# Side chains at a minibinder interface

The target was geranylgeranylglyceryl phosphate synthase from Methanospirillum hungatei JF-1.

Target sequence: MHTKWKTWAHVTKLDPDKHLTEDEIAEIATSGTDALILSGTLNITKDNMSQLRDQVKEYGLPLVVEPAGPESVIFHGIDLLYVASVMNTSDARWIVGKHRDWAMNPDIVWEKVIPEAYIVLNPNSAVGRVTGADCGISAEEVAAYASIADHYFKFPIVYIEYSGMYGNPDIVKRAGEAIDHAVLYYGGGIDSAEKAAEMAKYADTIVVGNAVYEKGVKTLLETVQAVQ

Starting binder: GMTREEKIERLLRIVAEEGFTRELVEFFLAEEGSTLEEFAEKFSAEQVEAFARFFAWFFIFGASRS

Backbone model:
């Protein structure tokens, strides 16, 4: 396991099915981002995941995988696999059920797996709708879910998930105040230096993904510089 | 091969086994800038079926659009 992942301030999501030039990959990989998350949703396979891994491996950054399904899981040449459980749902499938189904696979390299406690707050996201997440909960309820995830379940990561939407920094701040051991992740809508700096005041790690493709590598570099 | 419409029909039958509606799949694809029709046209029957079989898995493996 990469022992430094708890200190990462900025991580970048790259999609195996979306094109980046060799120069763009080099700029991202030398930007100062702490790690790369290889992740996507459409046409994600073991082959294109492996191809992206090979394109970025020369830069020596930690590599995290978020696969699209069990057949696109790769362990070789990667440092960590992130797997989420949704806290704010009543549907046990998203807490433990799909995980049980996955765990029937004898090839899981468990020492690379890092579980994430997701608190899903965007009601207009696919993740919110599919998981039935209670996205309308108060800041107090978010803090309570974060506290349970950290103190009771012992998740190493609490992840405030806004999925393409820029969230409420006060909610992220209060989640952070409720936890003691977990690393607090924030993902959603960071597409400028100002937004990156704001969320970095309250989250331990910010995740930037869509902005790479929607606004380009220069914007990514600005979000990295904002949290140095 | 399968027509675009036949691919969509198969996709929807597979996801329905886990309780997912056409509307949820369309919403997911819209987040990715696509429609069912565009997706089924662009991708092979095998790719569409793989997507359908793994649709639910995105939501524990980091289906974040950050």
């Amino acid at each position: 396991m990469h022992t430094k992942w708890k200190t990462w301030a900025h991580v970048t999501k790259l999609d195996p099915d979306k094109h980046l030039t060799e120069d763009e990959i080099a700029e991202i990989a030398t930007s100062g981002t702490d790690a790369l998350i290889l992740s996507g949703t459409l046409n994600i396979t073991k082959d294109n995941m492996s191809q992206l891994r090979d394109q970025v491996k020369e830069y020596g950054l930690p590599l995290v995988v978020e696969p699209a399904g069990p057949e696109s899981v790769i362990f070789h040449g990667i440092d960590l696999l992130y797997v989420a459980s949704v806290m704010n749902t009543s549907d046990a499938r998203w807490i433990v059920g799909k995980h049980r189904d996955w765990a029937m696979n004898p090839d899981i390299v468990w020492e690379k797996v890092i579980p994430e406690a997701y608190i899903v707050l965007n009601p207009n996201s696919a993740v919110g709708r599919v998981t039935g997440a209670d996205c309308g909960i108060s800041a107090e309820e978010v803090a309570a879910y974060a506290s349970i995830a950290d103190h009771y379940f012992k998740f190493p990561i609490v992840y405030i998930e806004y999925s393409g939407m820029y969230g409420n920094p006060d909610i992220v701040k209060r989640a952070g105040e409720a936890i003691d051991h977990a690393v607090l992740y924030y993902g959603g809508g960071i597409d400028s230096a100002e937004k990156a700096a704001e969320m970095a005041k309250y989250a331990d790690t910010i995740v930037v993904g869509n902005a790479v493709y929607e606004k380009g590598v220069k914007t990514l570099l600005e979000t990295v510089q904002a949290v140095q | 091969g399968m027509t675009r419409e036949e691919k969509i029909e198969r996709l929807l039958r597979i996801v329905a086994e886990e309780g997912f509606t056409r509307e949820l799949v369309e919403f997911f694809l819209a987040e990715e800038g696509s429609t069912l029709e565009e997706f089924a046209e662009k991708f092979s029957a095998e790719q569409v079926e793989a997507f359908a079989r793994f649709f639910a898995w995105f939501f524990i493996f980091g289906a974040s659009r950050s």

All structures and binding outcomes here were computed predictions, and none was measured experimentally.

## Helix 4 and its neighbors

The first mutant carried A56W, F61V and R65E, and the predicted effect was negative. In binder helix 4, F61 had lain against target P67, G69, P70, V73, V83 and W102, whereas the smaller valine reached only target E66. In the binder's tail, R65E replaced a salt bridge to target E214 with a likely repulsion. Either loss may have outweighed the new tryptophan's added contacts with target P70 and K98. The starting design remained the template, the best design so far.

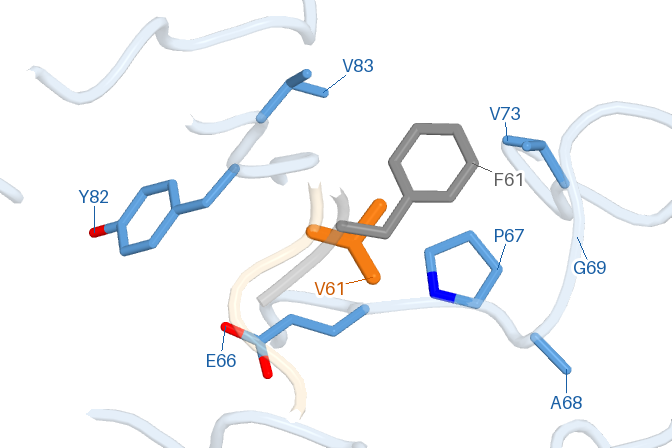
F61V near target E66, P67 and V83, with the old side chain gray, the new one orange and target residues blue. Only one of the repeated predictions is pictured each time, with dashes for its possible hydrogen bonds; the text counts only contacts that most of the models share.

L24Y, F43N and W57F together had a strongly negative predicted effect. Binder W57 had spanned target G69, P70, K98, D101 and W102, and a smaller ring may have covered that surface poorly. The mutant could not be placed reliably, however, so the cause stayed uncertain.

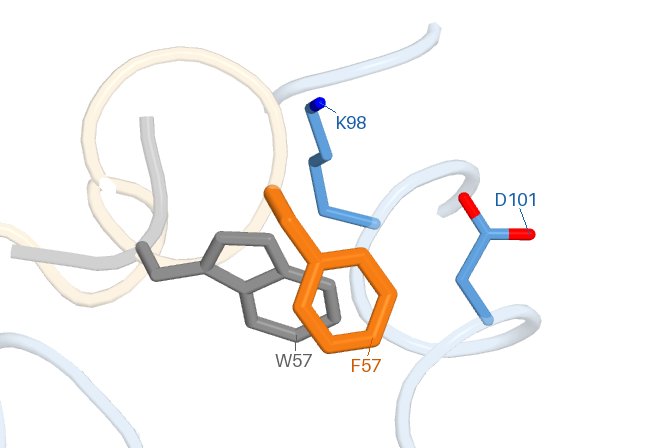
W57F near target K98 and D101, with the old binder laid onto the new pose.

For F28V, S34I and F58M, the predicted effect was positive, and this mutant became the template. Binder M58 kept the ring's contacts with target T41 and A68 and made a backbone hydrogen bond to A68. Binder V28 retained target A126 but lost T41, while binder I34 only grazed target L42. Removing two rings may have eased crowding around T41.

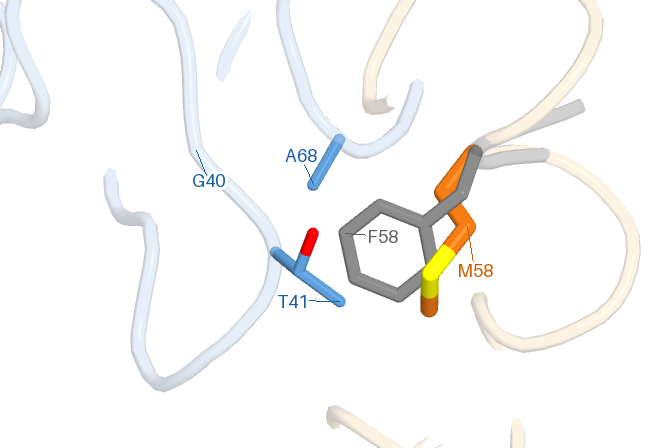
F58M beside target G40, T41 and A68.

## The end of helix 4 and the tail

Combining I60D, G62Y and A63Q gave a strongly negative predicted effect, with no dependable pose. Binder I60 had nestled against target W94, K98 and H99 while pairing its backbone with target A84. Burying a charge there would probably be costly, and the two larger tail residues may also have lacked room.

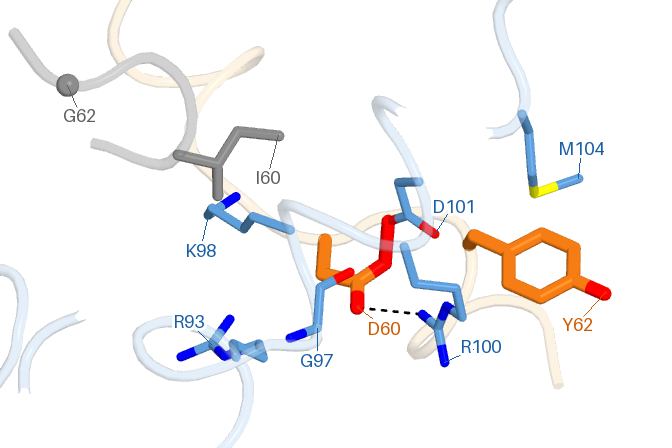
I60D and G62Y near target R93, K98 and D101, with the old binder overlaid on the new pose.

The predicted effect of F27Q with R65Q was negative. In binder helix 2, F27 had covered target N124, S125, A126 and R129, and glutamine kept only R129. Binder Q65 hydrogen-bonded to target N210 but gave up the salt bridge to target E214, so both swaps removed something plausibly useful.

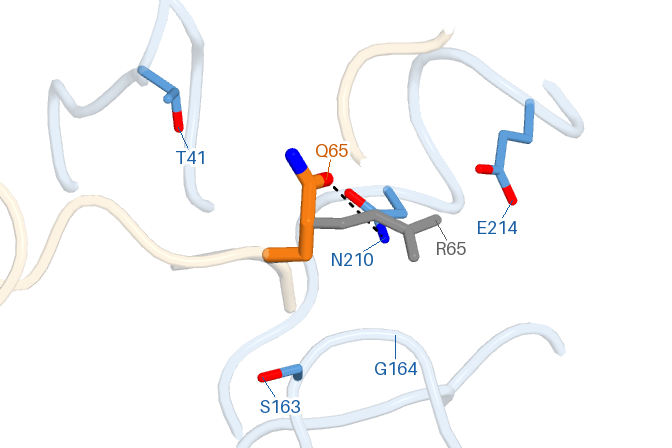
R65Q among target S163, N210 and E214.

V28F, M58F and G62N also had a negative predicted effect. The restored rings kept their predecessors' contacts, including the backbone bond to target A68, which therefore did not require methionine. Binder G62 had bonded through its backbone to target K13, whereas asparagine bonded to target S39 and G40. Contacts with target L42, N43 and V130 were lost elsewhere, perhaps because the added bulk disturbed the fit.

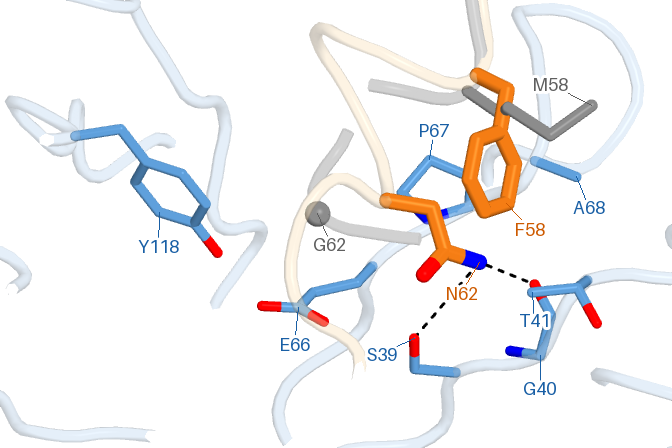
G62N and M58F near target S39, G40, T41 and A68.

With I60Q and R65N, the predicted effect was strongly negative, and no trustworthy complex emerged. The swaps put a polar group where isoleucine had met target W94 and removed the charge facing target E214. Their separate costs could not be judged.

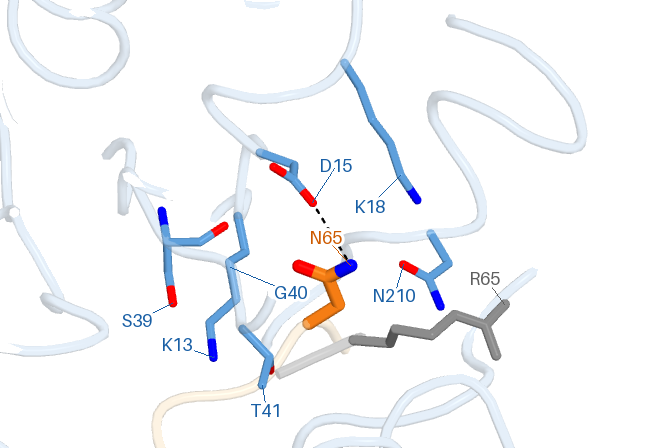
R65N with target K13, D15, T41 and N210.

## Helices 2 and 4

R13E with F27L had a positive predicted effect, and both entered the template. Binder position 13 made no lasting target contact in either form. Binder L27 kept target A126 and R129 but released N124 and S125. Leucine preserved a nonpolar surface there, though the contacts did not readily explain the gain.

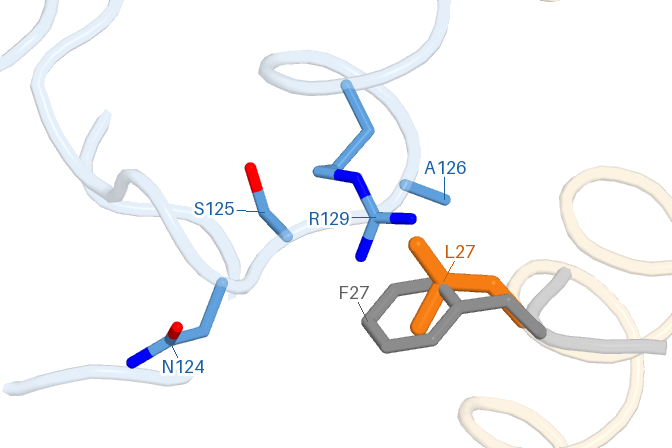
F27L beside target N124, S125, A126 and R129.

The next mutant paired E31S with F59I, and its predicted effect was strongly negative. Binder E31 had hydrogen-bonded to the backbone of target A126, which the shorter serine scarcely reached. Binder I59 still met target W94, V127 and V130 but traded A126 for T131. Both swaps thus loosened the hold on A126, a plausible reason for the decline.

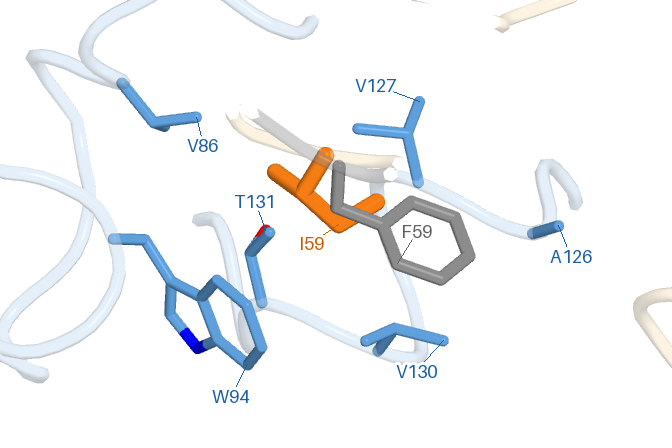
F59I among target W94, A126, V127, V130 and T131.

E32Y, W57R and I60Y likewise produced a strongly negative predicted effect, leaving the binder's placement unresolved. Arginine may have brought an unwelcome positive charge toward target K98, and tyrosine may have overfilled the space that binder I60 had occupied.

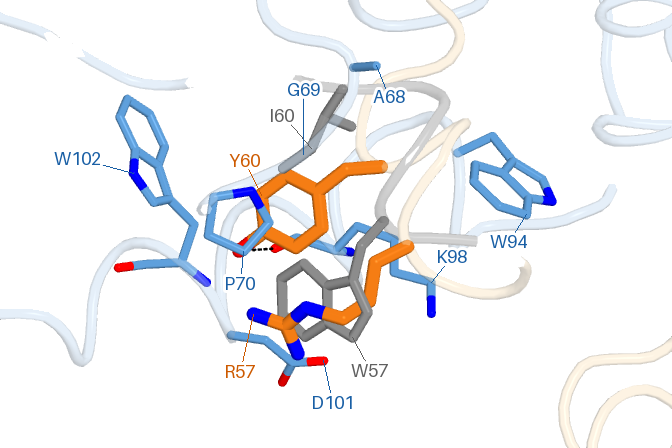
I60Y and W57R near target W94, K98 and W102, with the old binder superposed on the new pose.

For F54Q, F55R and M58V, the predicted effect was strongly negative, and the pose shifted. Binder Q54 hydrogen-bonded to target E71 but lost G69 and P70. Binder position 55 left nonpolar target V130 for hydrogen bonds with K98 and D101, and binder position 58 lost its backbone bond to target A68. Two polar swaps on this face of helix 4 may have driven the rearrangement.

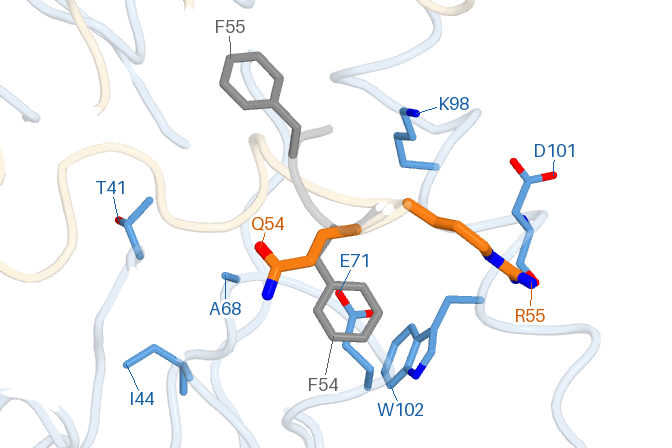
F54Q and F55R with target E71, K98 and D101.

E32N and W57Y brought a positive predicted effect and were carried forward. Binder E32 had formed a salt bridge with target K18 but also sat near the like charge of target D15. Neutral asparagine removed both interactions while still touching target L42. Binder Y57 retained target P70, K98 and W102, a smaller footprint than tryptophan's, so relief of the repulsion was a possible explanation.

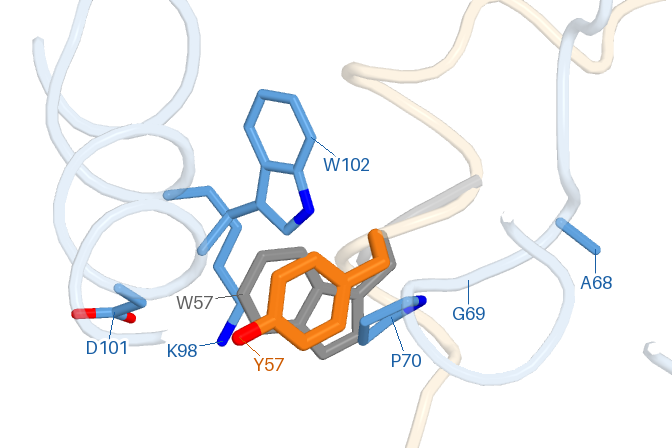
W57Y beside target P70, K98 and W102.

The predicted effect of F54N with Y57W was slightly positive, enough to make this the template. Tryptophan recovered target G69 and D101, while binder position 54 moved its contacts from target P70 and E71 to A68 and G69. A ring at 54 thus appeared dispensable, although neither swap could be credited alone.

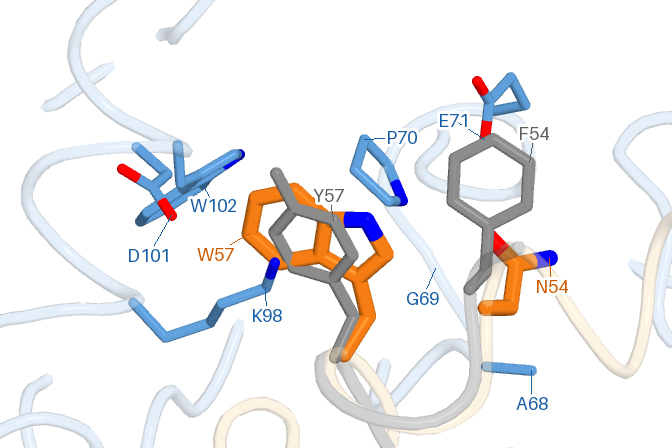
Y57W and F54N near target A68, G69, P70 and D101.

## Helix 2 and the tail

L27F and A63L had a negative predicted effect. Phenylalanine regained target N124 and S125, and binder L63 reached target A84, Y118 and V127, where alanine had only brushed the surface. Meanwhile, binder F20, L24 and E31 lost contact with target R93, V130 and S125, respectively. The larger side chains may have unsettled the surrounding fit.

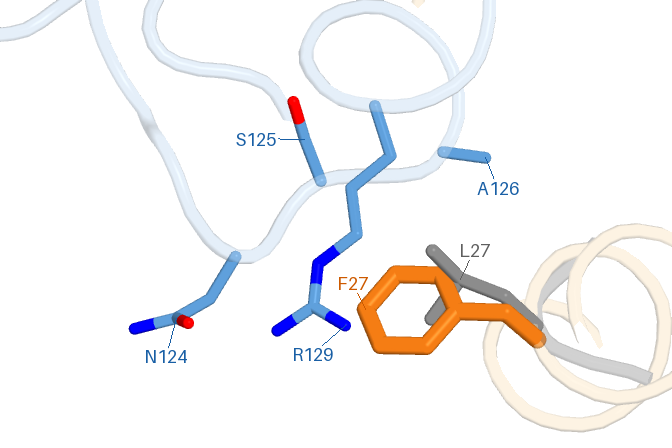
L27F against target N124, S125, A126 and R129.

When L27W was paired with S64N, the predicted effect was negative. Tryptophan added a hydrogen bond to the backbone of target N124. In the tail, binder position 64 exchanged its bond to target E161 for one to Y118, and binder S66 lost its bond to target Y159. Either the bulky ring or the altered tail bonds could have been responsible.

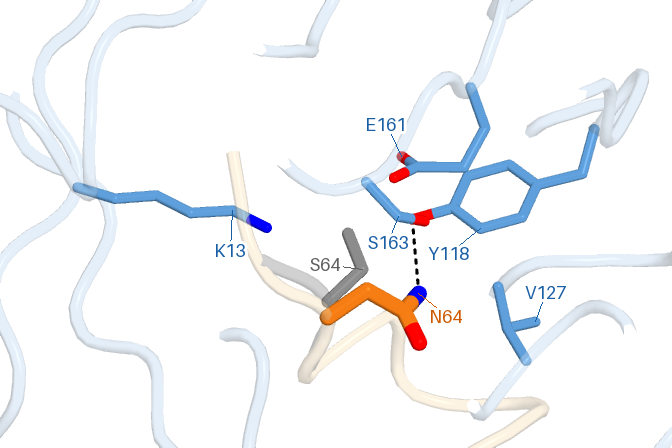
S64N among target K13, Y118 and E161.

## The whole interface

The best design was the template made by F54N and Y57W, and its predicted binding was far better than the start's. Overall, it carried R13E, F27L, F28V, E32N, S34I, F54N and F58M.

Final binder: GMTREEKIERLLEIVAEEGFTRELVELVLAENGITLEEFAEKFSAEQVEAFARNFAWMFIFGASRS

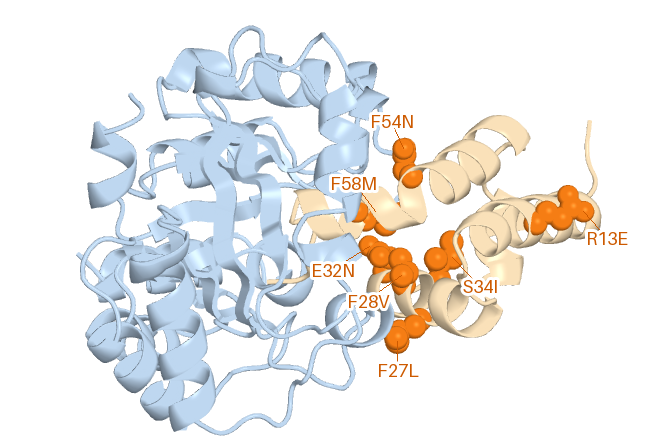
The final complex, with the target pale blue, the binder pale orange and side chains that differ from the start as orange spheres.

Because swaps always came in groups, the preferences at each position were inferences. The predictions favored a largely nonpolar face on binder helix 4: F55 against target V130, tryptophan or tyrosine at 57 against target P70 and W102, F59 and I60 beside target W94, and F61 against target P67 and V83. They also favored moderately sized nonpolar side chains at binder L27, V28 and M58, binder E31 reaching the backbone of target A126, and a neutral residue at binder position 32. In the tail, they favored small residues at 62 to 64 and arginine at 65 opposite target E214.

The predictions disfavored mutants that put charge at binder positions 55 or 57, replaced I60 with polar or bulky residues, shrank F59 or F61, or enlarged the tail's small residues.